Interviewer: A phenylalanine flanked by leucines and basic residues stands out on a helix near the end of our target, a periplasmic heavy metal sensor from Odoribacter.

The target sequence is: MKKILWTICLLWVAVAAGYAQPGKLSDEKRKEFDAQKVAFFTQELELSPEEAAVFWPLYNEMQKKVREREGAIKQEFHKIRDAEHPKNEDYVTSLNKILDAEQQKCDIKKEYYRKMLDQLPAAKIWKLGDAERKFHRELFDKLRRESMPRK

The starting minibinder, 92 residues long, is: DDDLYDELLQAAEELYQQLKQAKNNNPDNELVEQILAIIIYLLEDDFVDLEVLAEVLEDIIQRIESSNGSDNKAIIKALKALIGVIFDALEE

Folding the sequences together gives this model.
Amino acid sequence: MKKILWTICLLWVAVAAGYAQPGKLSDEKRKEFDAQKVAFFTQELELSPEEAAVFWPLYNEMQKKVREREGAIKQEFHKIRDAEHPKNEDYVTSLNKILDAEQQKCDIKKEYYRKMLDQLPAAKIWKLGDAERKFHRELFDKLRRESMPRK
Amino acid sequence: DDDLYDELLQAAEELYQQLKQAKNNNPDNELVEQILAIIIYLLEDDFVDLEVLAEVLEDIIQRIESSNGSDNKAIIKALKALIGVIFDALEE
Repeated sequence: MKKILWTICLLWVAVAAGYAQPGKLSDEKRKEFDAQKVAFFTQELELSPEEAAVFWPLYNEMQKKVREREGAIKQEFHKIRDAEHPKNEDYVTSLNKILDAEQQKCDIKKEYYRKMLDQLPAAKIWKLGDAERKFHRELFDKLRRESMPRK
Repeated sequence: DDDLYDELLQAAEELYQQLKQAKNNNPDNELVEQILAIIIYLLEDDFVDLEVLAEVLEDIIQRIESSNGSDNKAIIKALKALIGVIFDALEE
């Protein structure tokens, strides 16, 4: 732990000396990956154009709401980590907020899966989790195929 | 392990920016840059398998070491440090 942290700090000190902010993805690059995600999921779930038009707004709304709760959880961990002398009451408050946010993530997923199941074939929605895992690896596999040495 | 994903994301973003600003046309640097972009994209969704991530990073290091090697020592060192963080997390 301490040895790994030192290694990372040395790397970051060398980089940060010349930079004002971390390198985030540009909007163009993010849209590029989003388009690949849309194409892959649509194909993997075998969505018709009509089904895709229903699926994507629901999926994107669900993911946005889930990410908001994950952000709130992260903020509570940072609050305790950065506090000099947290009191018992501070821990209790932050733990309750974290647990509430975790429950809200589950509630959000349940709500949006229900909405998807009301309008889309259940067999296709059943594949969603596997499609997410496959997409994760597909981005790397596609890059490897495109970067393979050639004549 | 929310703190680990934050550390991985921040490290990937800093290395990504370093490669972009270096303006190096080396194909290995471009490959690493693209892989880091994928890692950043996936980590922002908290939707990445750490074992897959470690596997990809190891494959890239082997590829770079097999080619020119000497021009990419700093990049290889940074990638090995990132893999070390991932392996420590997987052992926990």

Designer: All structures and outcomes here are computed, and none is measured in a lab. Each candidate is compared with the template, the best design so far.

Interviewer: What happens with Q17Y/L31V/I39Q/V48Q in the binder?

Designer: L31 and I39, on helix 2, rest against target L143 and F140, while Q17 and V48 only graze the target. This candidate is predicted to bind far more weakly. It has no reliable placement, so lost hydrophobic contact is only a guess at the cause.

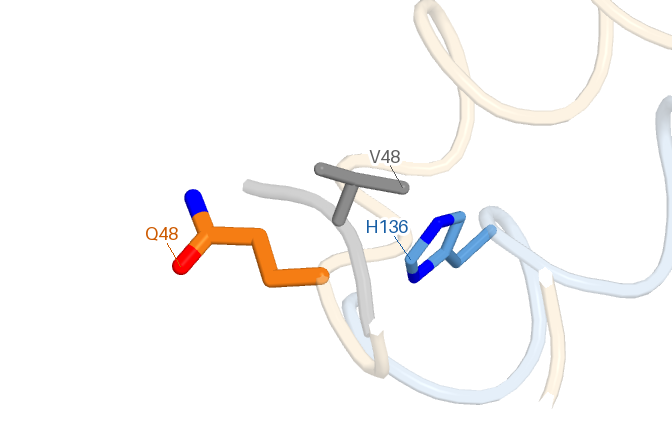
V48Q near target H136, overlaid on the earlier pose, with the old side chain gray, the new one orange and the target blue. Each close-up shows one of several predicted models, with close polar atoms joined by dashes; the text follows the consensus of the predictions, so the two can differ.

Interviewer: And E44Y/D49M/E55A/G84S?

Designer: E44 and E55 form salt bridges with target R30 and R137, D49 makes a backbone hydrogen bond to target H136, and G84 has no steady partner. Predicted binding is much weaker, with no dependable pose. Removing acids opposite arginines may contribute.

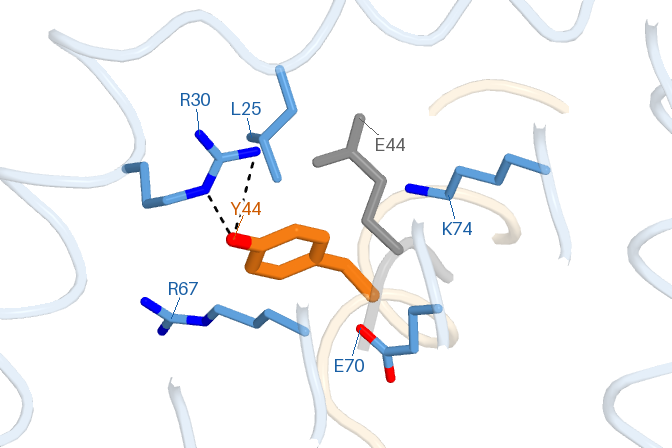
E44Y with target L25, R30 and R67.

Interviewer: What about N25P/A37Q/V52F?

Designer: Loop residue N25 makes no lasting contact, A37 meets target F33, and V52, on helix 3, meets target R137. The candidate is predicted to bind more tightly and becomes the template. In a shifted pose, Q37 spans target L25, K29 and F33, while binder F52 and L53 reach target F140. The larger side chains plausibly bury more surface, though no change is isolated.

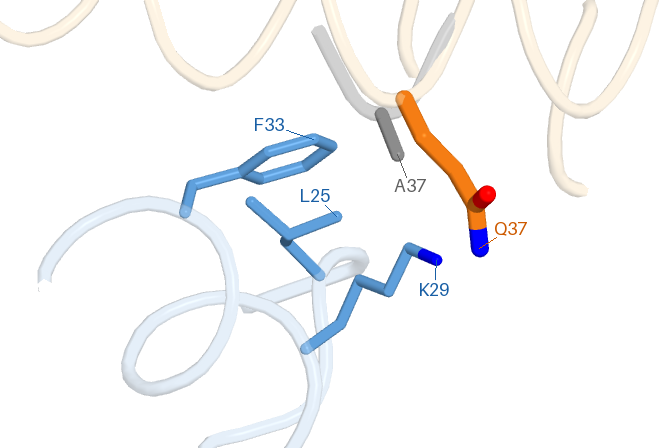
A37Q with target L25, K29 and F33.

Interviewer: How does I38L/L42S/F47N/F52E fare?

Designer: I38, L42 and F52 surround target F140, and F47 makes a backbone hydrogen bond to target H136. It is predicted to bind more weakly. S42 hydrogen-bonds to target H136 and E52 pairs with target R137, but both leave F140. Polar contacts seem a poor exchange for covering that ring.

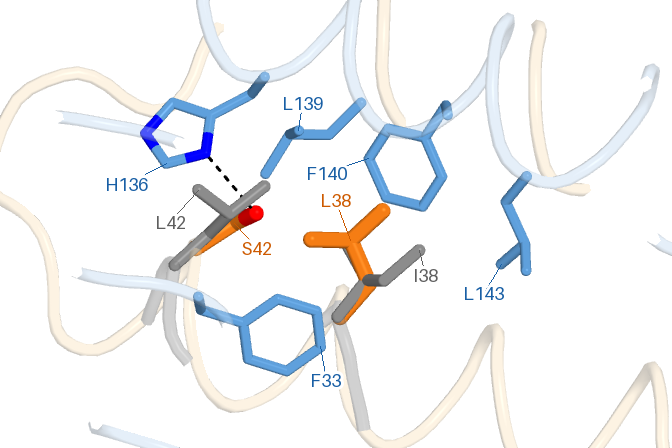
I38L/L42S with target F33, H136 and F140.

Interviewer: What does D2E do?

Designer: D2, on helix 1, lies against target K74. Predicted binding is about the same, so the template stays. E2 pairs with target K105 but nears the target's acidic E70 and E102, so attraction and repulsion may cancel.

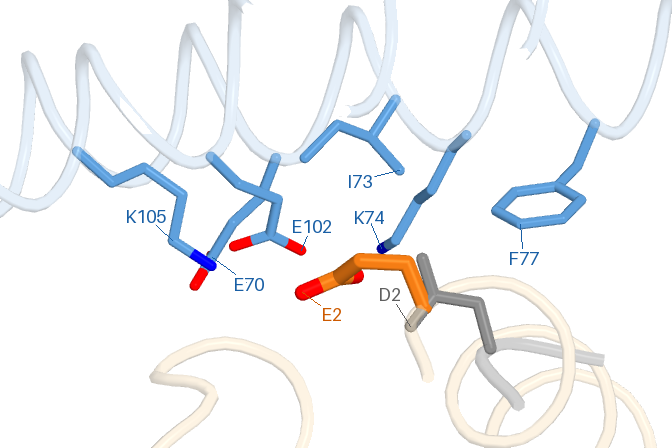
D2E with target E70, K74, E102 and K105.

Interviewer: And D2E/D45E/F52L/V56R?

Designer: Besides that D2 contact, loop residue D45 bridges to target K37 and R67, and F52 and V56 cover target F140. Far weaker binding is predicted, without a trustworthy pose. Putting arginine's charge into a hydrophobic contact is one possible cause.

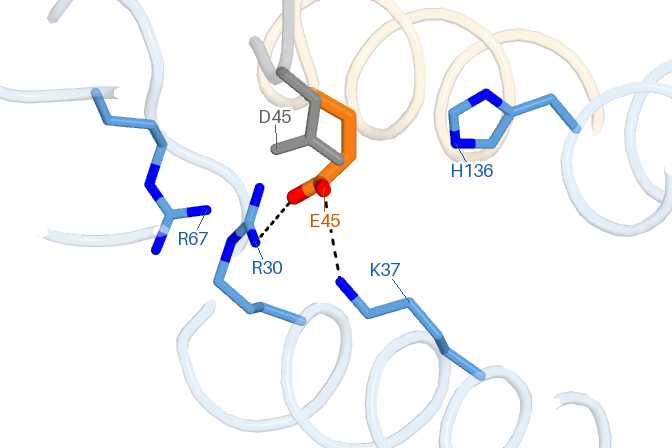
D45E with target K37, R67 and H136.

Interviewer: What about F52W alone?

Designer: F52 sits against target R137 and F140. With tryptophan, the design is predicted to bind far more weakly. W52 keeps both partners and adds target H136, but binder I35 loses target F140 and binder L42 loses target L139. The bigger ring may disturb the surrounding fit.

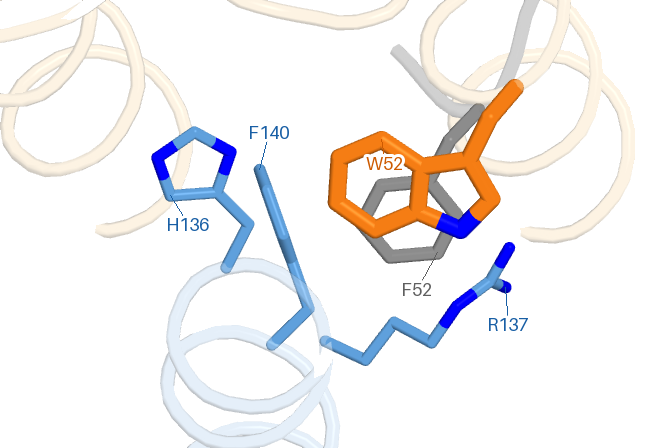
F52W with target H136, R137 and F140.

Interviewer: How about E13L/I35P/I39F?

Designer: E13 brushes target K24, I35 contacts target F140 and L143, and I39 also meets F140. Predicted binding weakens greatly. L13 finds target G23, but neither P35 nor F39 holds F140. Proline lacks the backbone hydrogen a helix needs and may distort helix 2.

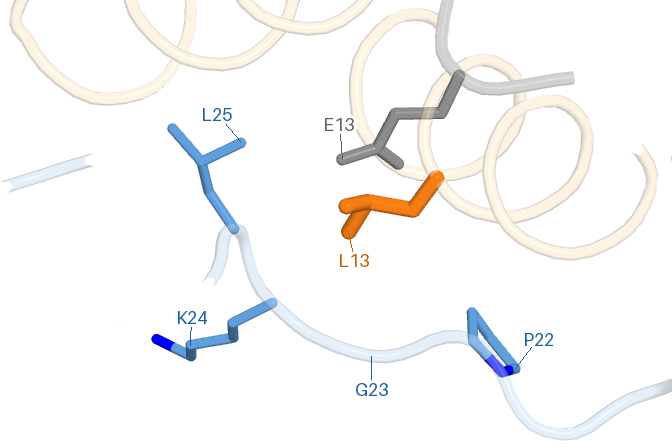
E13L with target G23 and K24.

Interviewer: And E7L/F52W/L53V?

Designer: E7 has no steady partner, while F52 and L53 share target F140. This one is predicted to bind much more weakly. The shorter V53 loses contact, although tryptophan alone already carries a large penalty.

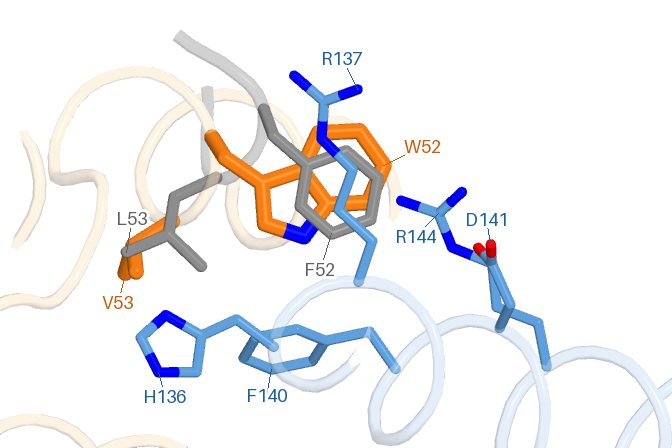
F52W/L53V with target R137 and F140.

Interviewer: What comes of L42V?

Designer: L42, on helix 2, touches target H136, L139 and F140. The candidate is predicted to bind more tightly, so valine is carried forward. V42 retains only H136, and the pose shifts, bringing binder D2 against target I73 and F77. A smaller hydrophobe may let the binder settle better, but the contacts alone do not explain the gain.

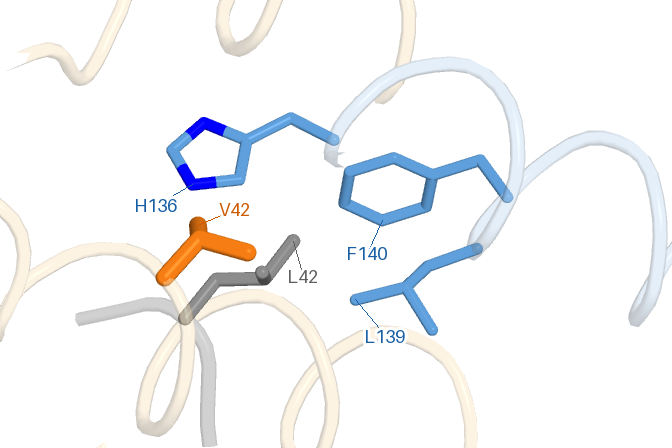
L42V with target H136, L139 and F140.

Interviewer: What about D2W/A22Y/I39V?

Designer: D2 now meets target I73 and F77, I39 meets target F140, and A22 has no regular contact. Weaker binding is predicted. W2 adds a hydrogen bond to target E102, V39 keeps F140, and binder D6 trades target K74 for R81. No clear cause emerges.

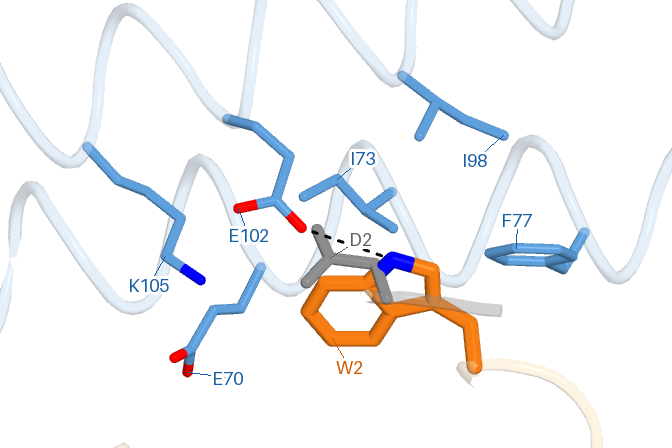
D2W with target I73, F77 and E102.

Interviewer: And D2Y/Q21R/Y41I/D45S?

Designer: Y41 nestles among target L25, F33, F135 and L139 and hydrogen-bonds to target D34. D45 engages target K37, R67 and H136, D2 touches target I73 and F77, and binder Q21 is unengaged. The candidate is predicted to bind far more weakly. I41 keeps only L25 and F33, and S45 loses the salt bridges. Either loss could matter.

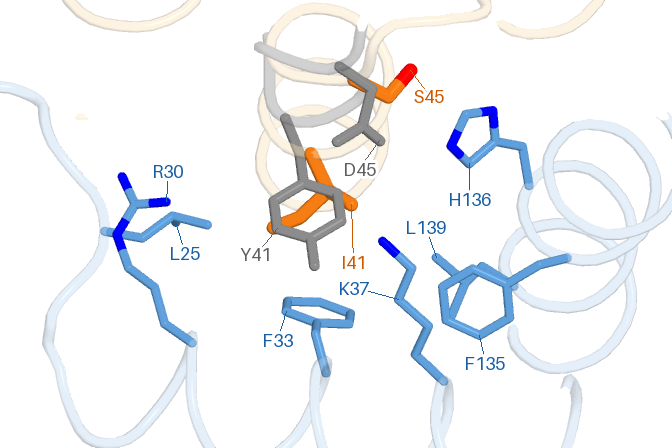
Y41I/D45S with target F33, K37, F135 and H136.

Interviewer: What does D45L do by itself?

Designer: It replaces the acid that pairs with target K37 and R67 and hydrogen-bonds to target H136. Modelled binding is far weaker. L45 reaches target F135 instead, which apparently cannot compensate for leaving those polar groups without their partner.

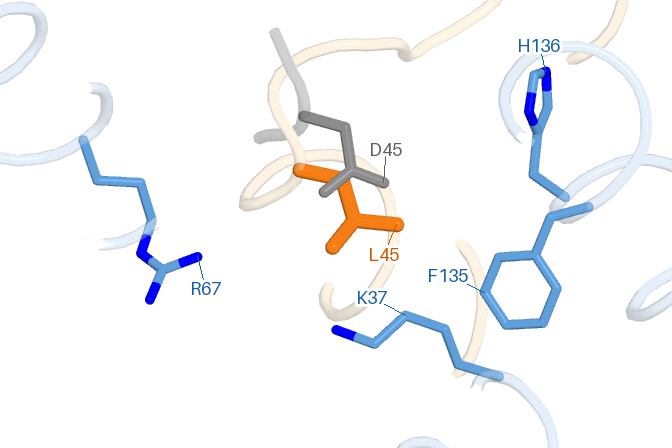
D45L with target K37, R67, F135 and H136.

Interviewer: And Y41V?

Designer: The tyrosine spans the target's hydrophobic cluster around F33 and F135, with a hydrogen bond to target D34. With valine, the binder is predicted to hold much more weakly. Only the F33 contact survives. Like isoleucine, valine probably lacks the reach, and it offers no hydroxyl.

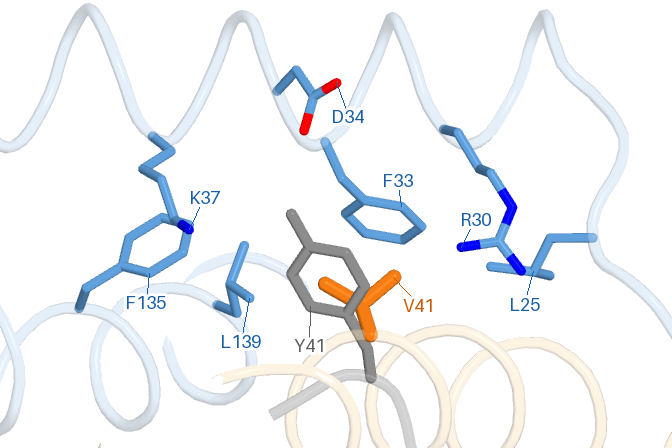
Y41V with target L25, F33, D34, F135 and L139.

Interviewer: How does F52D fare?

Designer: F52 covers target R137 and F140. The candidate is predicted to bind more weakly. D52 merely skims R137, and binder I35 loses target F140 and L143. Despite the nearby arginine, this position seems to prefer a suitably sized ring to an acid.

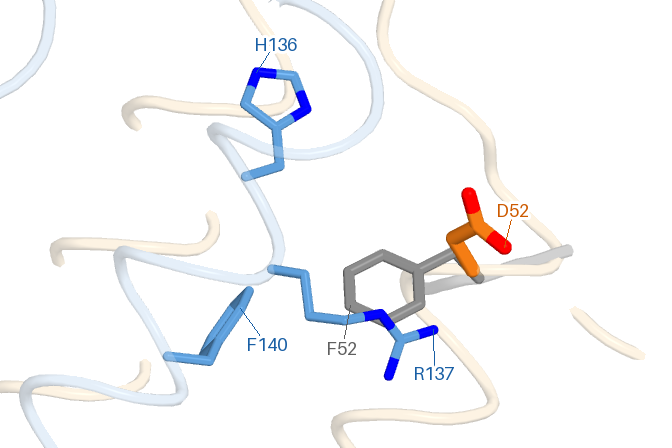
F52D with target H136, R137 and F140.

Interviewer: What about Q21K/Q34E/D45E/D46N?

Designer: Binder Q21 has no steady contact and Q34 meets target L143. D45 pairs with target K37 and R67, and D46 with target K109. Predicted binding is far weaker. E45 keeps its bridges but approaches target D34, and N46 loses K109. Repulsion and a missing charge pair may both contribute.

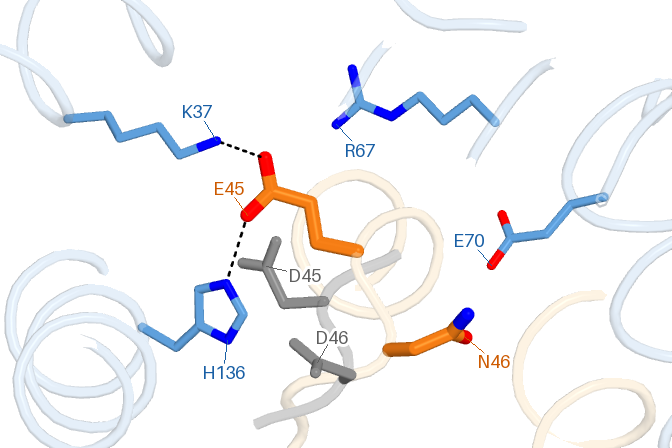
D45E/D46N with target K37, R67, E70 and H136, the old binder overlaid on the new pose.

Interviewer: And V56M?

Designer: V56, on helix 3, rests on target F140. This candidate is predicted to bind far more weakly. M56 still touches the ring, but the pose shifts and binder D46 loses target K109. The longer side chain may not fit the space available.

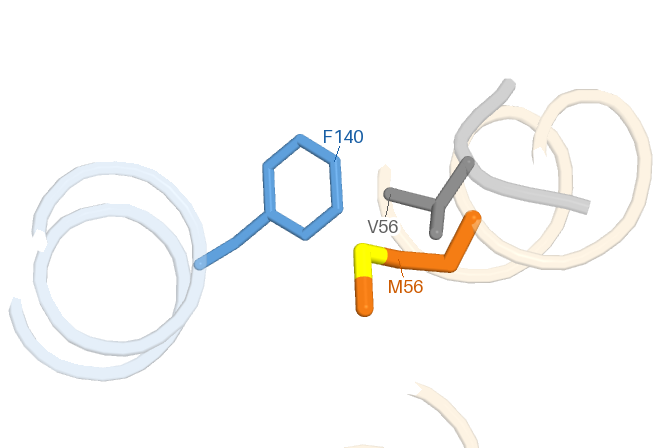
V56M with target F140, the old binder overlaid on the new pose.

Interviewer: What happens with E13Q/Y16L/I35L/I60F?

Designer: E13 and Y16 lie against target G23, with E13 also pairing with target K24. I35 touches target F140 and L143, and I60 has no stable partner. The candidate is predicted to bind more tightly and becomes the template. F60 reaches target L143 and R144, L35 keeps both partners, and binder V42 gains target F140, though Q13 loses the salt bridge. Extending the hydrophobic surface may help, but no single change can take the credit.

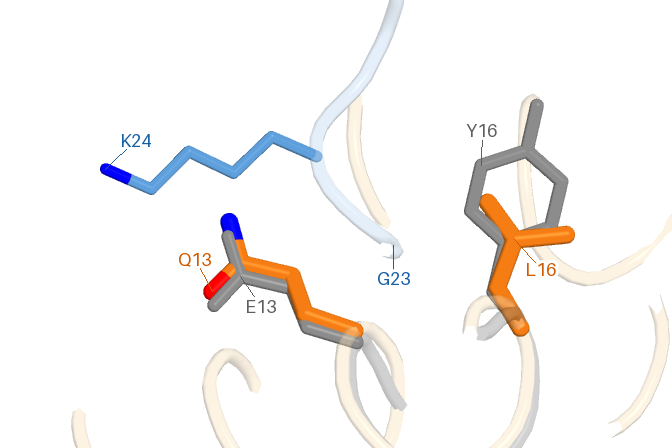
E13Q/Y16L with target G23 and K24, the old binder overlaid on the new pose.

Interviewer: Which design is best overall?

Designer: That template, carrying E13Q/Y16L/N25P/I35L/A37Q/L42V/V52F/I60F. It is predicted to bind far more tightly than the start, with a confidently modelled interface.

Its sequence is: DDDLYDELLQAAQELLQQLKQAKNPNPDNELVEQLLQIIIYVLEDDFVDLEFLAEVLEDFIQRIESSNGSDNKAIIKALKALIGVIFDALEE

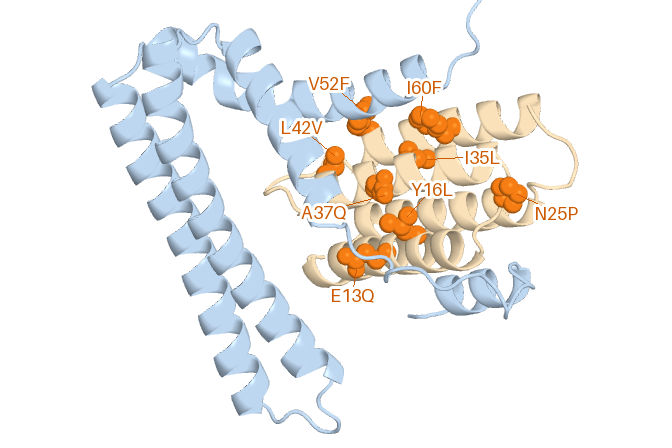
The final complex, target pale blue and binder pale orange, with side chains that differ from the start as orange spheres.

Interviewer: What does this target want from a binder?

Designer: The predictions favor a closely fitted hydrophobic surface around target F140 and L143, built from binder L31, L35, I38, I39 and V42 on helix 2 and F52, L53, V56 and F60 on helix 3. Single changes support valine over leucine at 42, phenylalanine over tryptophan or aspartate at 52, and valine over methionine at 56. Binder Q37 and F60 widen the interface, though each is supported only in combination.

They also favor binder Y41, whose ring lies in the cluster around target F33 while it hydrogen-bonds to target D34, and a short acid at binder position 45 facing target K37 and H136. What they disfavor is shrinking that tyrosine, removing that acid, or placing charge or extra bulk against target F140.